# Designing a minibinder against ribosomal protein uL10

The target was large ribosomal subunit protein uL10 from Acidobacteriota.

Target sequence: MKSKGKKKEELENLKKDLSEAKNMFVARFEGMTVAQDTELRQKIRASNSKYRVVKNTLARKAAEGTPAEGVAQSFDGSTGIAFNSTDPVVLAKALTAYAKTNPLFVFKAGIVEGRVVNVADISSIAAMPSKEELIAKLLFLINSPAQRIAVALNGIARNLAVVIKQAVEQKKFHE

Starting binder sequence: GLEEMIEENKRIIATIENYQSQIEELIEKIRKSILFSEKEKEALIKLLEELYEEFEKSRQRAKALIRIAEAVIEFLNS

A model of the two together, with the target as the first chain:
Amino acid sequence: MKSKGKKKEELENLKKDLSEAKNMFVARFEGMTVAQDTELRQKIRASNSKYRVVKNTLARKAAEGTPAEGVAQSFDGSTGIAFNSTDPVVLAKALTAYAKTNPLFVFKAGIVEGRVVNVADISSIAAMPSKEELIAKLLFLINSPAQRIAVALNGIARNLAVVIKQAVEQKKFHE
Amino acid sequence: GLEEMIEENKRIIATIENYQSQIEELIEKIRKSILFSEKEKEALIKLLEELYEEFEKSRQRAKALIRIAEAVIEFLNS
Repeated sequence: MKSKGKKKEELENLKKDLSEAKNMFVARFEGMTVAQDTELRQKIRASNSKYRVVKNTLARKAAEGTPAEGVAQSFDGSTGIAFNSTDPVVLAKALTAYAKTNPLFVFKAGIVEGRVVNVADISSIAAMPSKEELIAKLLFLINSPAQRIAVALNGIARNLAVVIKQAVEQKKFHE
Repeated sequence: GLEEMIEENKRIIATIENYQSQIEELIEKIRKSILFSEKEKEALIKLLEELYEEFEKSRQRAKALIRIAEAVIEFLNS
């Protein structure tokens, strides 16, 4: 049983988390084992994200005045929230992968870059390339493949000029 | 020889076209992304379009080298 001071501190911490999070996914997790919960928390931590099990009345109160207010209706049953301020795609990938192997973990709603998203949208977000993947591909394409091709073509052009010179000299001697 | 130069240029053209295809795919992924602002998308796509055109210049040069090599073969066979 929590004291009034500890309950108020929990509310303030939760409200801070909800205010700072740009990306948040709300899920139900009734009946999960300790091993399953541990696995979930490990995947979420690997996504540079946080996971909290919340009391619904406290979460609804904490969501007031934050972007999470738009999904407050999803705070029912055994509710967990996974959230970050960095990359919604990495988190969505981790949660979708976990949900495939654990039917007790059910998505309800989310916030992505300040916008409300529904259950159907989560799969689409998980299929998107992450910011890191897009930047890595961009860097690969920029990293001197055009320059290497230009160098190769210059070498071929020089060799062709040598062959042309030799061919002209050969015809000159046979005249 | 000259036939080897033609084949090397054909391989370079195929390589260029593969990179151009990857650039097109990345542009499309950036357009659909929720991770960038519209101004950031515009800047990234413009950069990728410039890179595409640099590959296009190289592709046209490789084609020109093939035509020159073919003309030399014809000269030598005359």

All structures and outcomes here came from a model's predictions, and none was measured in a lab.

## Round 1: K32->I

Swapping K32->I in the binder's first helix left predicted affinity essentially unchanged. Lysine had only brushed target M128, and isoleucine did the same, so the hydrophobic side chain apparently found little to bury itself against. The starting design remained the running best.

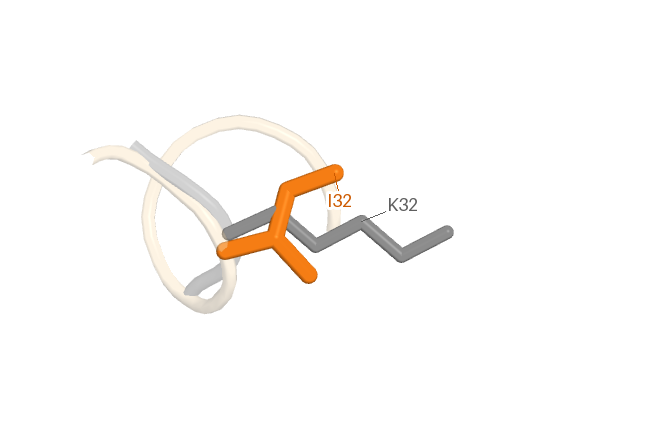
The K32->I swap, with no target residue near enough to draw; close-ups show the old side chain in gray, the new in orange and target residues in blue. Only one of the repeated predictions is pictured each time, with dashes for its possible hydrogen bonds; some don't hold up in repeat predictions, and the text doesn't count them.

## Round 2: T15->S and R61->L

With T15->S and R61->L, predicted binding was about as strong as before, and neither was kept. In helix 1, serine gave up threonine's faint contact with target I149. In helix 2, leucine lay against target L153 as arginine had, but could not hydrogen-bond to target N154. That bond seemed dispensable here, although a new contact between binder L51 and target I142 may have compensated.

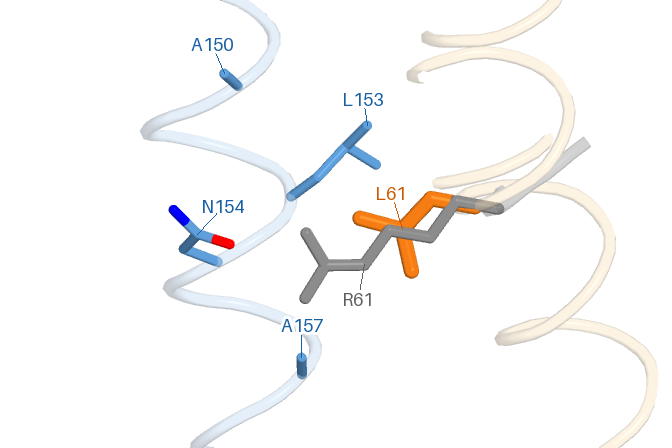
R61->L beside target A150, L153, N154 and A157.

## Round 3: N9->L and E54->R

Predicted affinity was higher with N9->L and E54->R. Position 9, in helix 1, rested on target I156 before and after, but leucine offered a hydrocarbon surface in place of a polar amide, plausibly a better match. In helix 2, glutamate had made no lasting contact, while arginine grazed target A146 and Q147. Either swap could have supplied the gain, and both entered the running best.

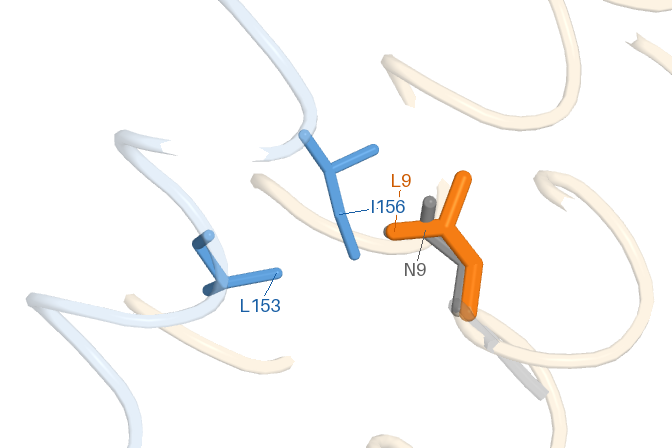
N9->L beside target L153 and I156.

## Round 4: L35->S

L35->S, in the loop between the binder's helices, was expected to enhance affinity. Leucine had spread across target P88, V89, S130 and K131. Serine kept the K131 contact and hydrogen-bonded to target D87. Around it, binder I34 settled against target P88 and V89, and binder E40 formed a salt bridge with target K131.

A small polar residue probably satisfied the aspartate while leaving its neighbors room to fit. S35 was carried forward.

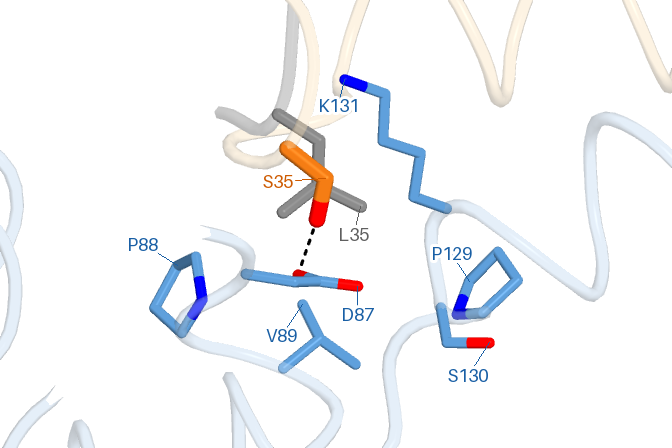
L35->S among target D87, P88, V89, P129, S130 and K131.

## Round 5: K29->R

The score did not separate K29->R, late in helix 1, from the running best. Lysine had touched target P129 and L134; arginine retained only L134, while binder Q22 picked up target L141. The swap preserved both the positive charge and a long aliphatic stem, which may explain its neutrality. K29 stayed.

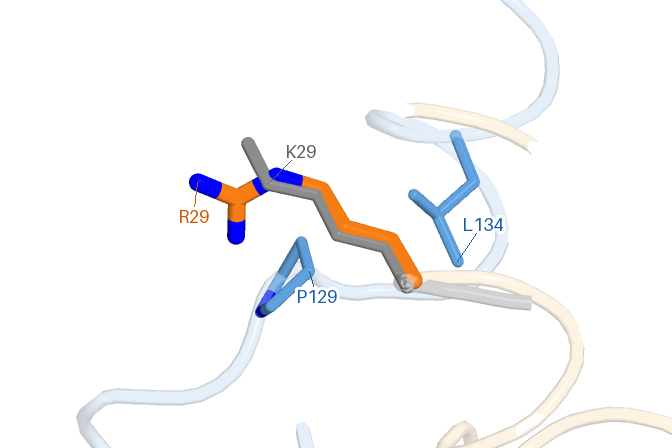
K29->R near target P129 and L134.

## Round 6: F55->L, R61->S and A62->L

Three swaps in helix 2, F55->L, R61->S and A62->L, made predicted binding weaker. Phenylalanine had covered target A146 and I149, whereas leucine only skimmed P145 and I149. Serine lost arginine's contacts with target L153 and N154. L62 met target L153 more fully than alanine had, but binder I12, L65 and I68 lost their contacts with target L153, A157 and L160, respectively.

Shrinking two side chains and enlarging another may have unsettled the fit along the target helix. No single swap could be blamed, and the set was dropped.

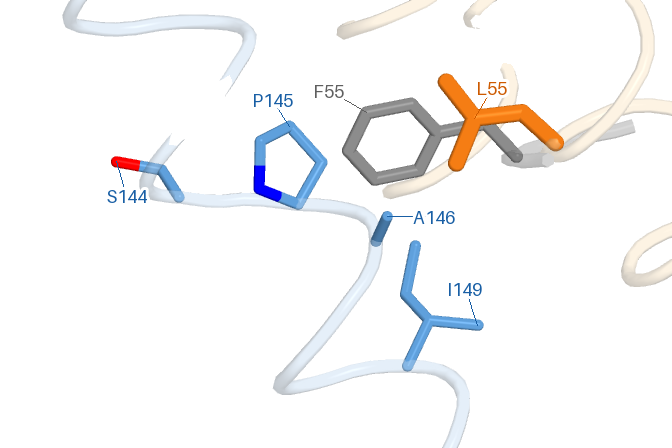
F55->L beside target S144, P145, A146 and I149.

## Round 7: S35->Q

By the model, the binder with S35->Q was less likely to bind. Glutamine reached target P88, V89 and K131 and hydrogen-bonded to the backbone of P129, but the bond to D87 was gone. Binder I34 also lost target V89, and the salt bridge from binder E40 to target K131 broke. The longer side chain seemed to make its contacts at its neighbors' expense, and serine was retained.

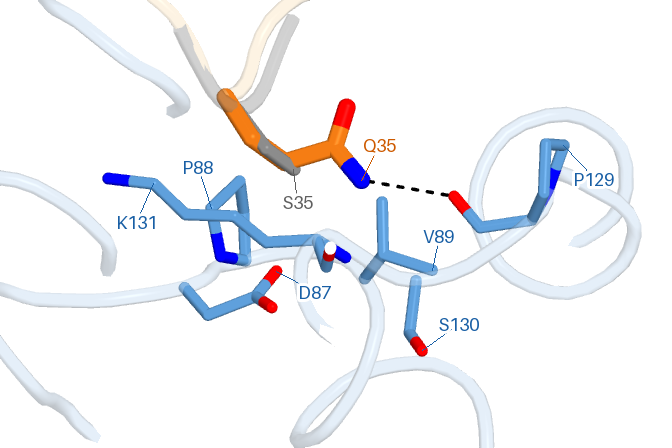
S35->Q among target D87, P88, V89, P129, S130 and K131.

## Round 8: K29->R, S35->N and E40->R

Combining K29->R, S35->N and E40->R gave lower predicted affinity. R29 touched target P129 and L134, just as lysine had. Asparagine stayed against target K131 without bonding to D87. The charge reversal at position 40, in helix 2, removed the salt bridge to target K131 and left arginine without a partner. Since K29->R had been neutral alone, the two lost polar interactions were the likelier cause. None of the swaps was kept.

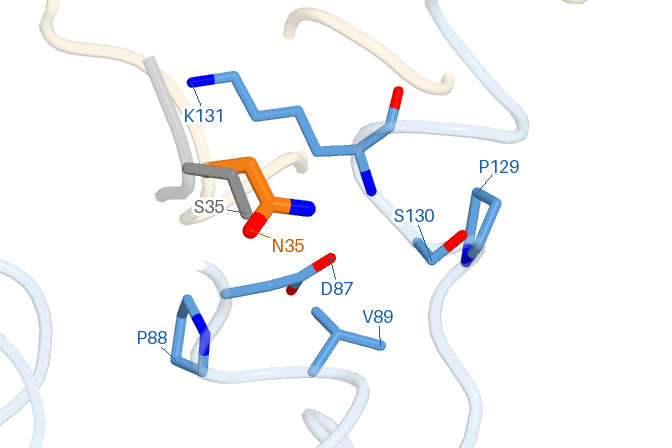
S35->N near target D87, P88, V89, P129, S130 and K131.

## Round 9: I12->E and A62->G

I12->E with A62->G made no clear difference to predicted binding, so the running best stood. In helix 1, position 12 traded hydrophobic contact with target L153 for a salt bridge with target R148, perhaps an even exchange. Glycine at 62 remained at the fringe of target L153, much like alanine.

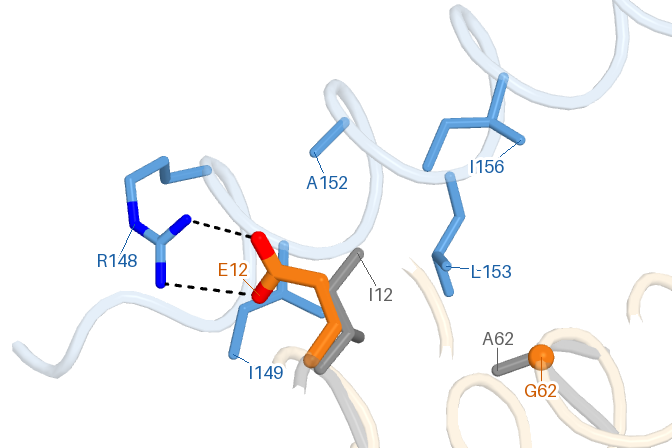
I12->E and A62->G with target R148, I149, A152, L153 and I156.

## Round 10: S35->I

S35->I was inferior by the score and was discarded. Isoleucine leaned on target P88 and K131 but had no hydroxyl to offer D87. As with glutamine, binder I34 came away from target V89 and binder E40 lost its salt bridge. Polar and nonpolar replacements had now failed similarly, suggesting that serine's small size mattered.

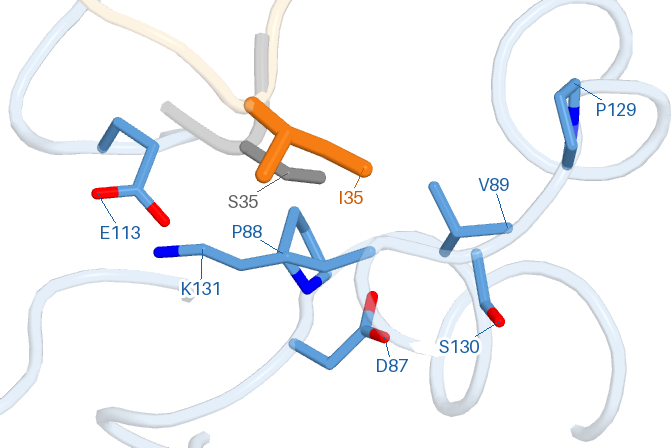
S35->I among target D87, P88, V89, E113, P129, S130 and K131.

## Round 11: L48->F

In helix 2, L48->F was expected to reduce affinity. Both side chains sat against target L138, and the losses appeared in the binder's other helix. There, L26 parted from target L134 and L138, Q22 lost its hydrogen bond to target K137, and K29 came close to that same positively charged lysine. The ring was probably too bulky for the space shared by the helices, so leucine stayed.

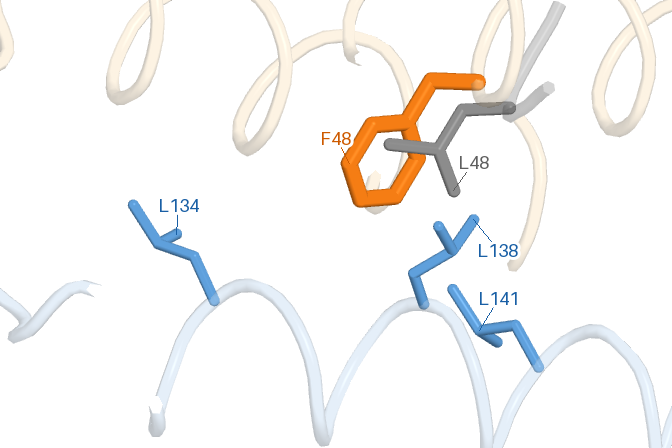
L48->F beside target L134, L138 and L141.

## Round 12: S33->F and F55->S

Predicted binding was far weaker with S33->F and F55->S, and both were rejected. In the loop, serine had only grazed target L134. Phenylalanine pressed against target V89, S130, K131 and L134, while binder I34 lost target P88 and V89. At position 55, serine abandoned target A146 and I149, and binder Y19 shifted from target P145 toward L141 and S144. Loop crowding, the missing ring at 55, or both could have caused the drop.

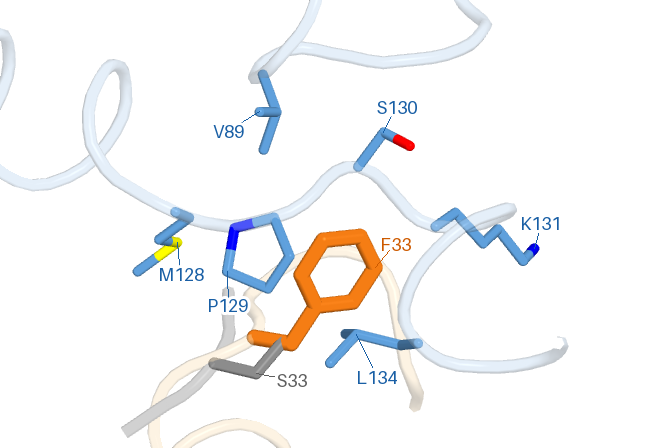
S33->F among target V89, M128, P129, S130, K131 and L134.

## Round 13: S35->E, S58->A and R61->L

S35->E, S58->A and R61->L together produced a design far inferior by the score. Glutamate touched target P88, V89 and K131 and bonded to the K131 backbone, but it put a negative charge beside D87, serine's former partner. In helix 2, position 58 stayed in light contact with target I149 and L153, and L61 kept L153 while losing N154.

R61->L had been tolerated in round 2, so charge repulsion at 35 was the leading suspect, though it was not tested alone. The running best was unchanged.

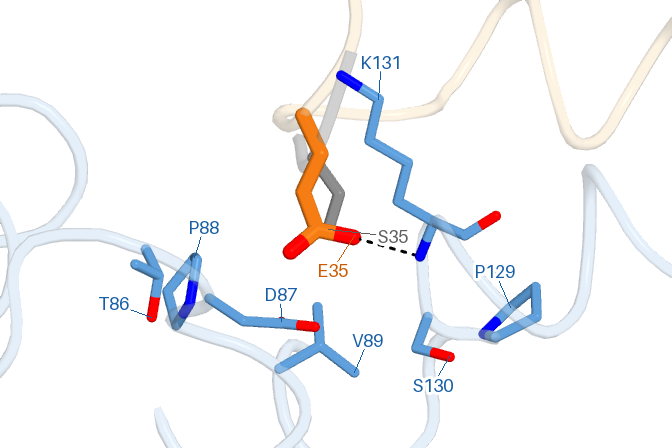
S35->E near target T86, D87, P88, V89, P129, S130 and K131.

## Round 14: I12->R and F75->L

Predicted affinity held roughly level with I12->R and F75->L, which were not adopted. Arginine left target L153 and only brushed A152, while binder A62 drew closer to L153. Near the end of helix 2, leucine lost phenylalanine's contacts with target A167 and K171. The contacts did not explain why these losses cost so little.

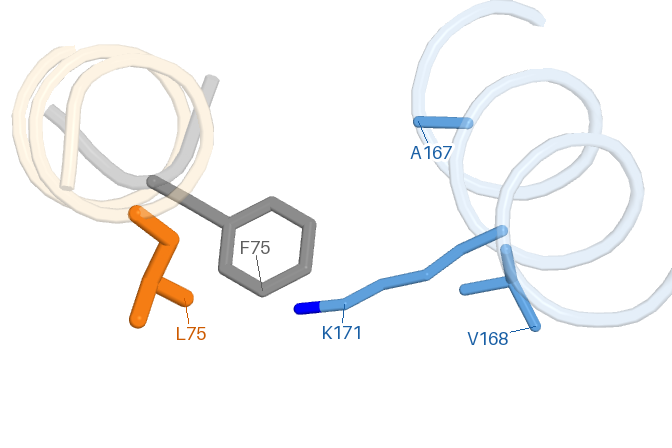
F75->L beside target A167, V168 and K171.

## Round 15: S35->Q and S58->D

The pair S35->Q and S58->D was less likely to bind, by the model, and was set aside. Glutamine again exchanged the bond to target D87 for one to the P129 backbone, and binder I34 and E40 suffered the same losses as in round 7. Aspartate met target I149 and L153 more closely than serine had, though a charged group is generally a poor match for such residues. The glutamine alone could have accounted for the outcome.

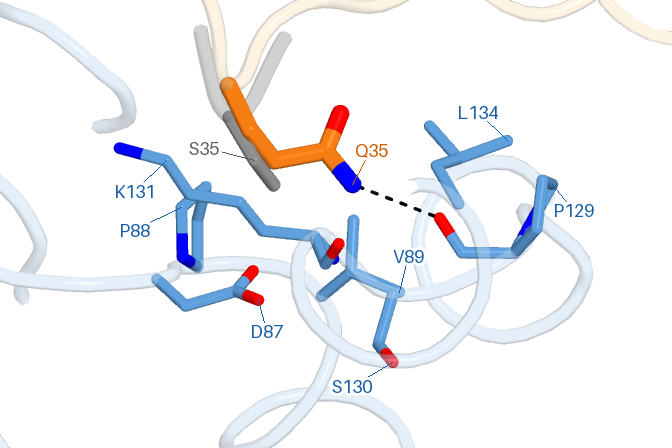
S35->Q with target D87, P88, V89, P129, S130, K131 and L134.

## Round 16: Q22->P and S35->Q

Q22->P with S35->Q lowered predicted affinity, and neither was carried forward. Proline, which tends to disrupt helices, lost glutamine's hydrogen bond to target K137 and only skimmed L141. This time Q35 did bond to target D87, yet binder I34 lost target P88 and V89, and binder E40 again lost its salt bridge. Reaching D87 apparently did not ensure a good loop fit, although the proline's share of the loss was unknown.

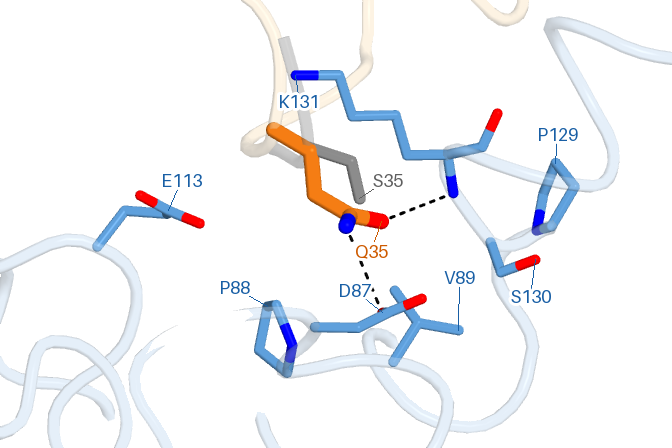
S35->Q with target D87, P88, V89, E113, P129, S130 and K131.

## Round 17: L65->R

L65->R, in helix 2, was expected to neither enhance nor reduce affinity. Leucine had rested on target A157, and arginine touched both A157 and L160. Its aliphatic stem could plausibly stand in for leucine while its charge stayed exposed to water. The running best kept L65.

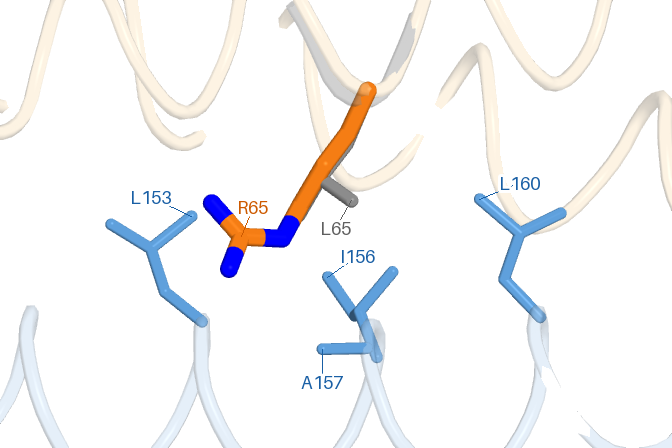
L65->R beside target L153, I156, A157 and L160.

## Round 18: A43->K, L44->D and R61->K

With A43->K, L44->D and R61->K, all in helix 2, predicted binding was stronger. Position 43 had no stable contact with the target before or after. Aspartate at 44 met target L138 more closely than leucine had, an unexpected pairing, and K61 preserved arginine's contacts with target L153 and N154. Elsewhere, binder A62 closed on target L153, and binder Q22 exchanged its bond to target K137 for contact with L141.

The contacts offered no clear explanation, and no swap could be credited individually. All three joined the running best.

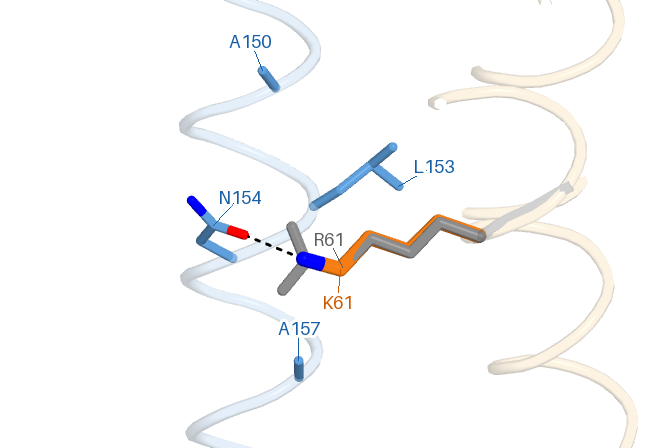
R61->K beside target A150, L153, N154 and A157.

## The final design

The round 18 design was the best overall, carrying N9->L, L35->S, A43->K, L44->D, E54->R and R61->K. Its predicted affinity was far higher than that of the starting binder, and the model was confident in its interface.

Final binder sequence: GLEEMIEELKRIIATIENYQSQIEELIEKIRKSISFSEKEKEKDIKLLEELYERFEKSRQKAKALIRIAEAVIEFLNS

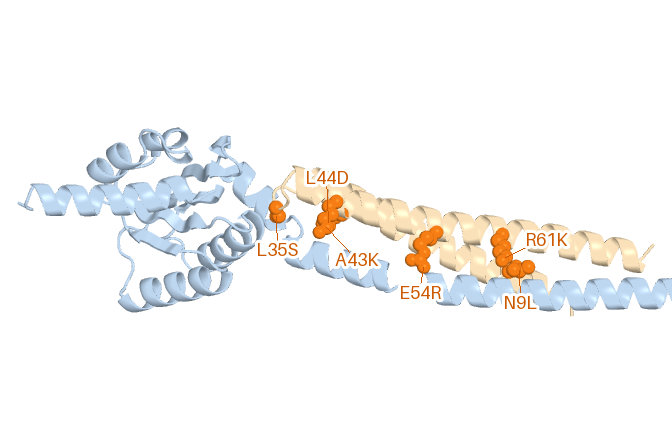
The whole final complex, with the target in pale blue, the binder in pale orange and side chains that differ from the start as orange spheres.

## What this target wants from a binder

The predictions favored a largely hydrophobic face along the target's helices. Binder L26, L48 and L51 covered the patch formed by target L134, L138 and L141, with leucine preferred over phenylalanine at 48. Binder Y19 and F55 met target P145 and A146; both designs that shrank F55 fared worse, though each carried other swaps. Farther along, binder M5 and L9 lay against target I156, and binder I68 and V72 against target L160 and I164.

The clearest preference was in the binder's loop. Serine at 35 bonded to target D87 while leaving I34 against target P88 and V89 and E40 paired with target K131. At 61, the best design used a long basic side chain to reach target L153 and N154, although leucine was tolerated in one combination. Positions 12, 29, 32, 65 and 75 accepted the swaps tried with little predicted effect.

The predictions argued against larger residues at 35 and extra bulk at 48. Less certainly, because these came with other swaps, they also disfavored an acid beside target D87, a positive charge at 40 and an aromatic ring at 33. More contacts from one side chain were often no advantage when its neighbors lost theirs.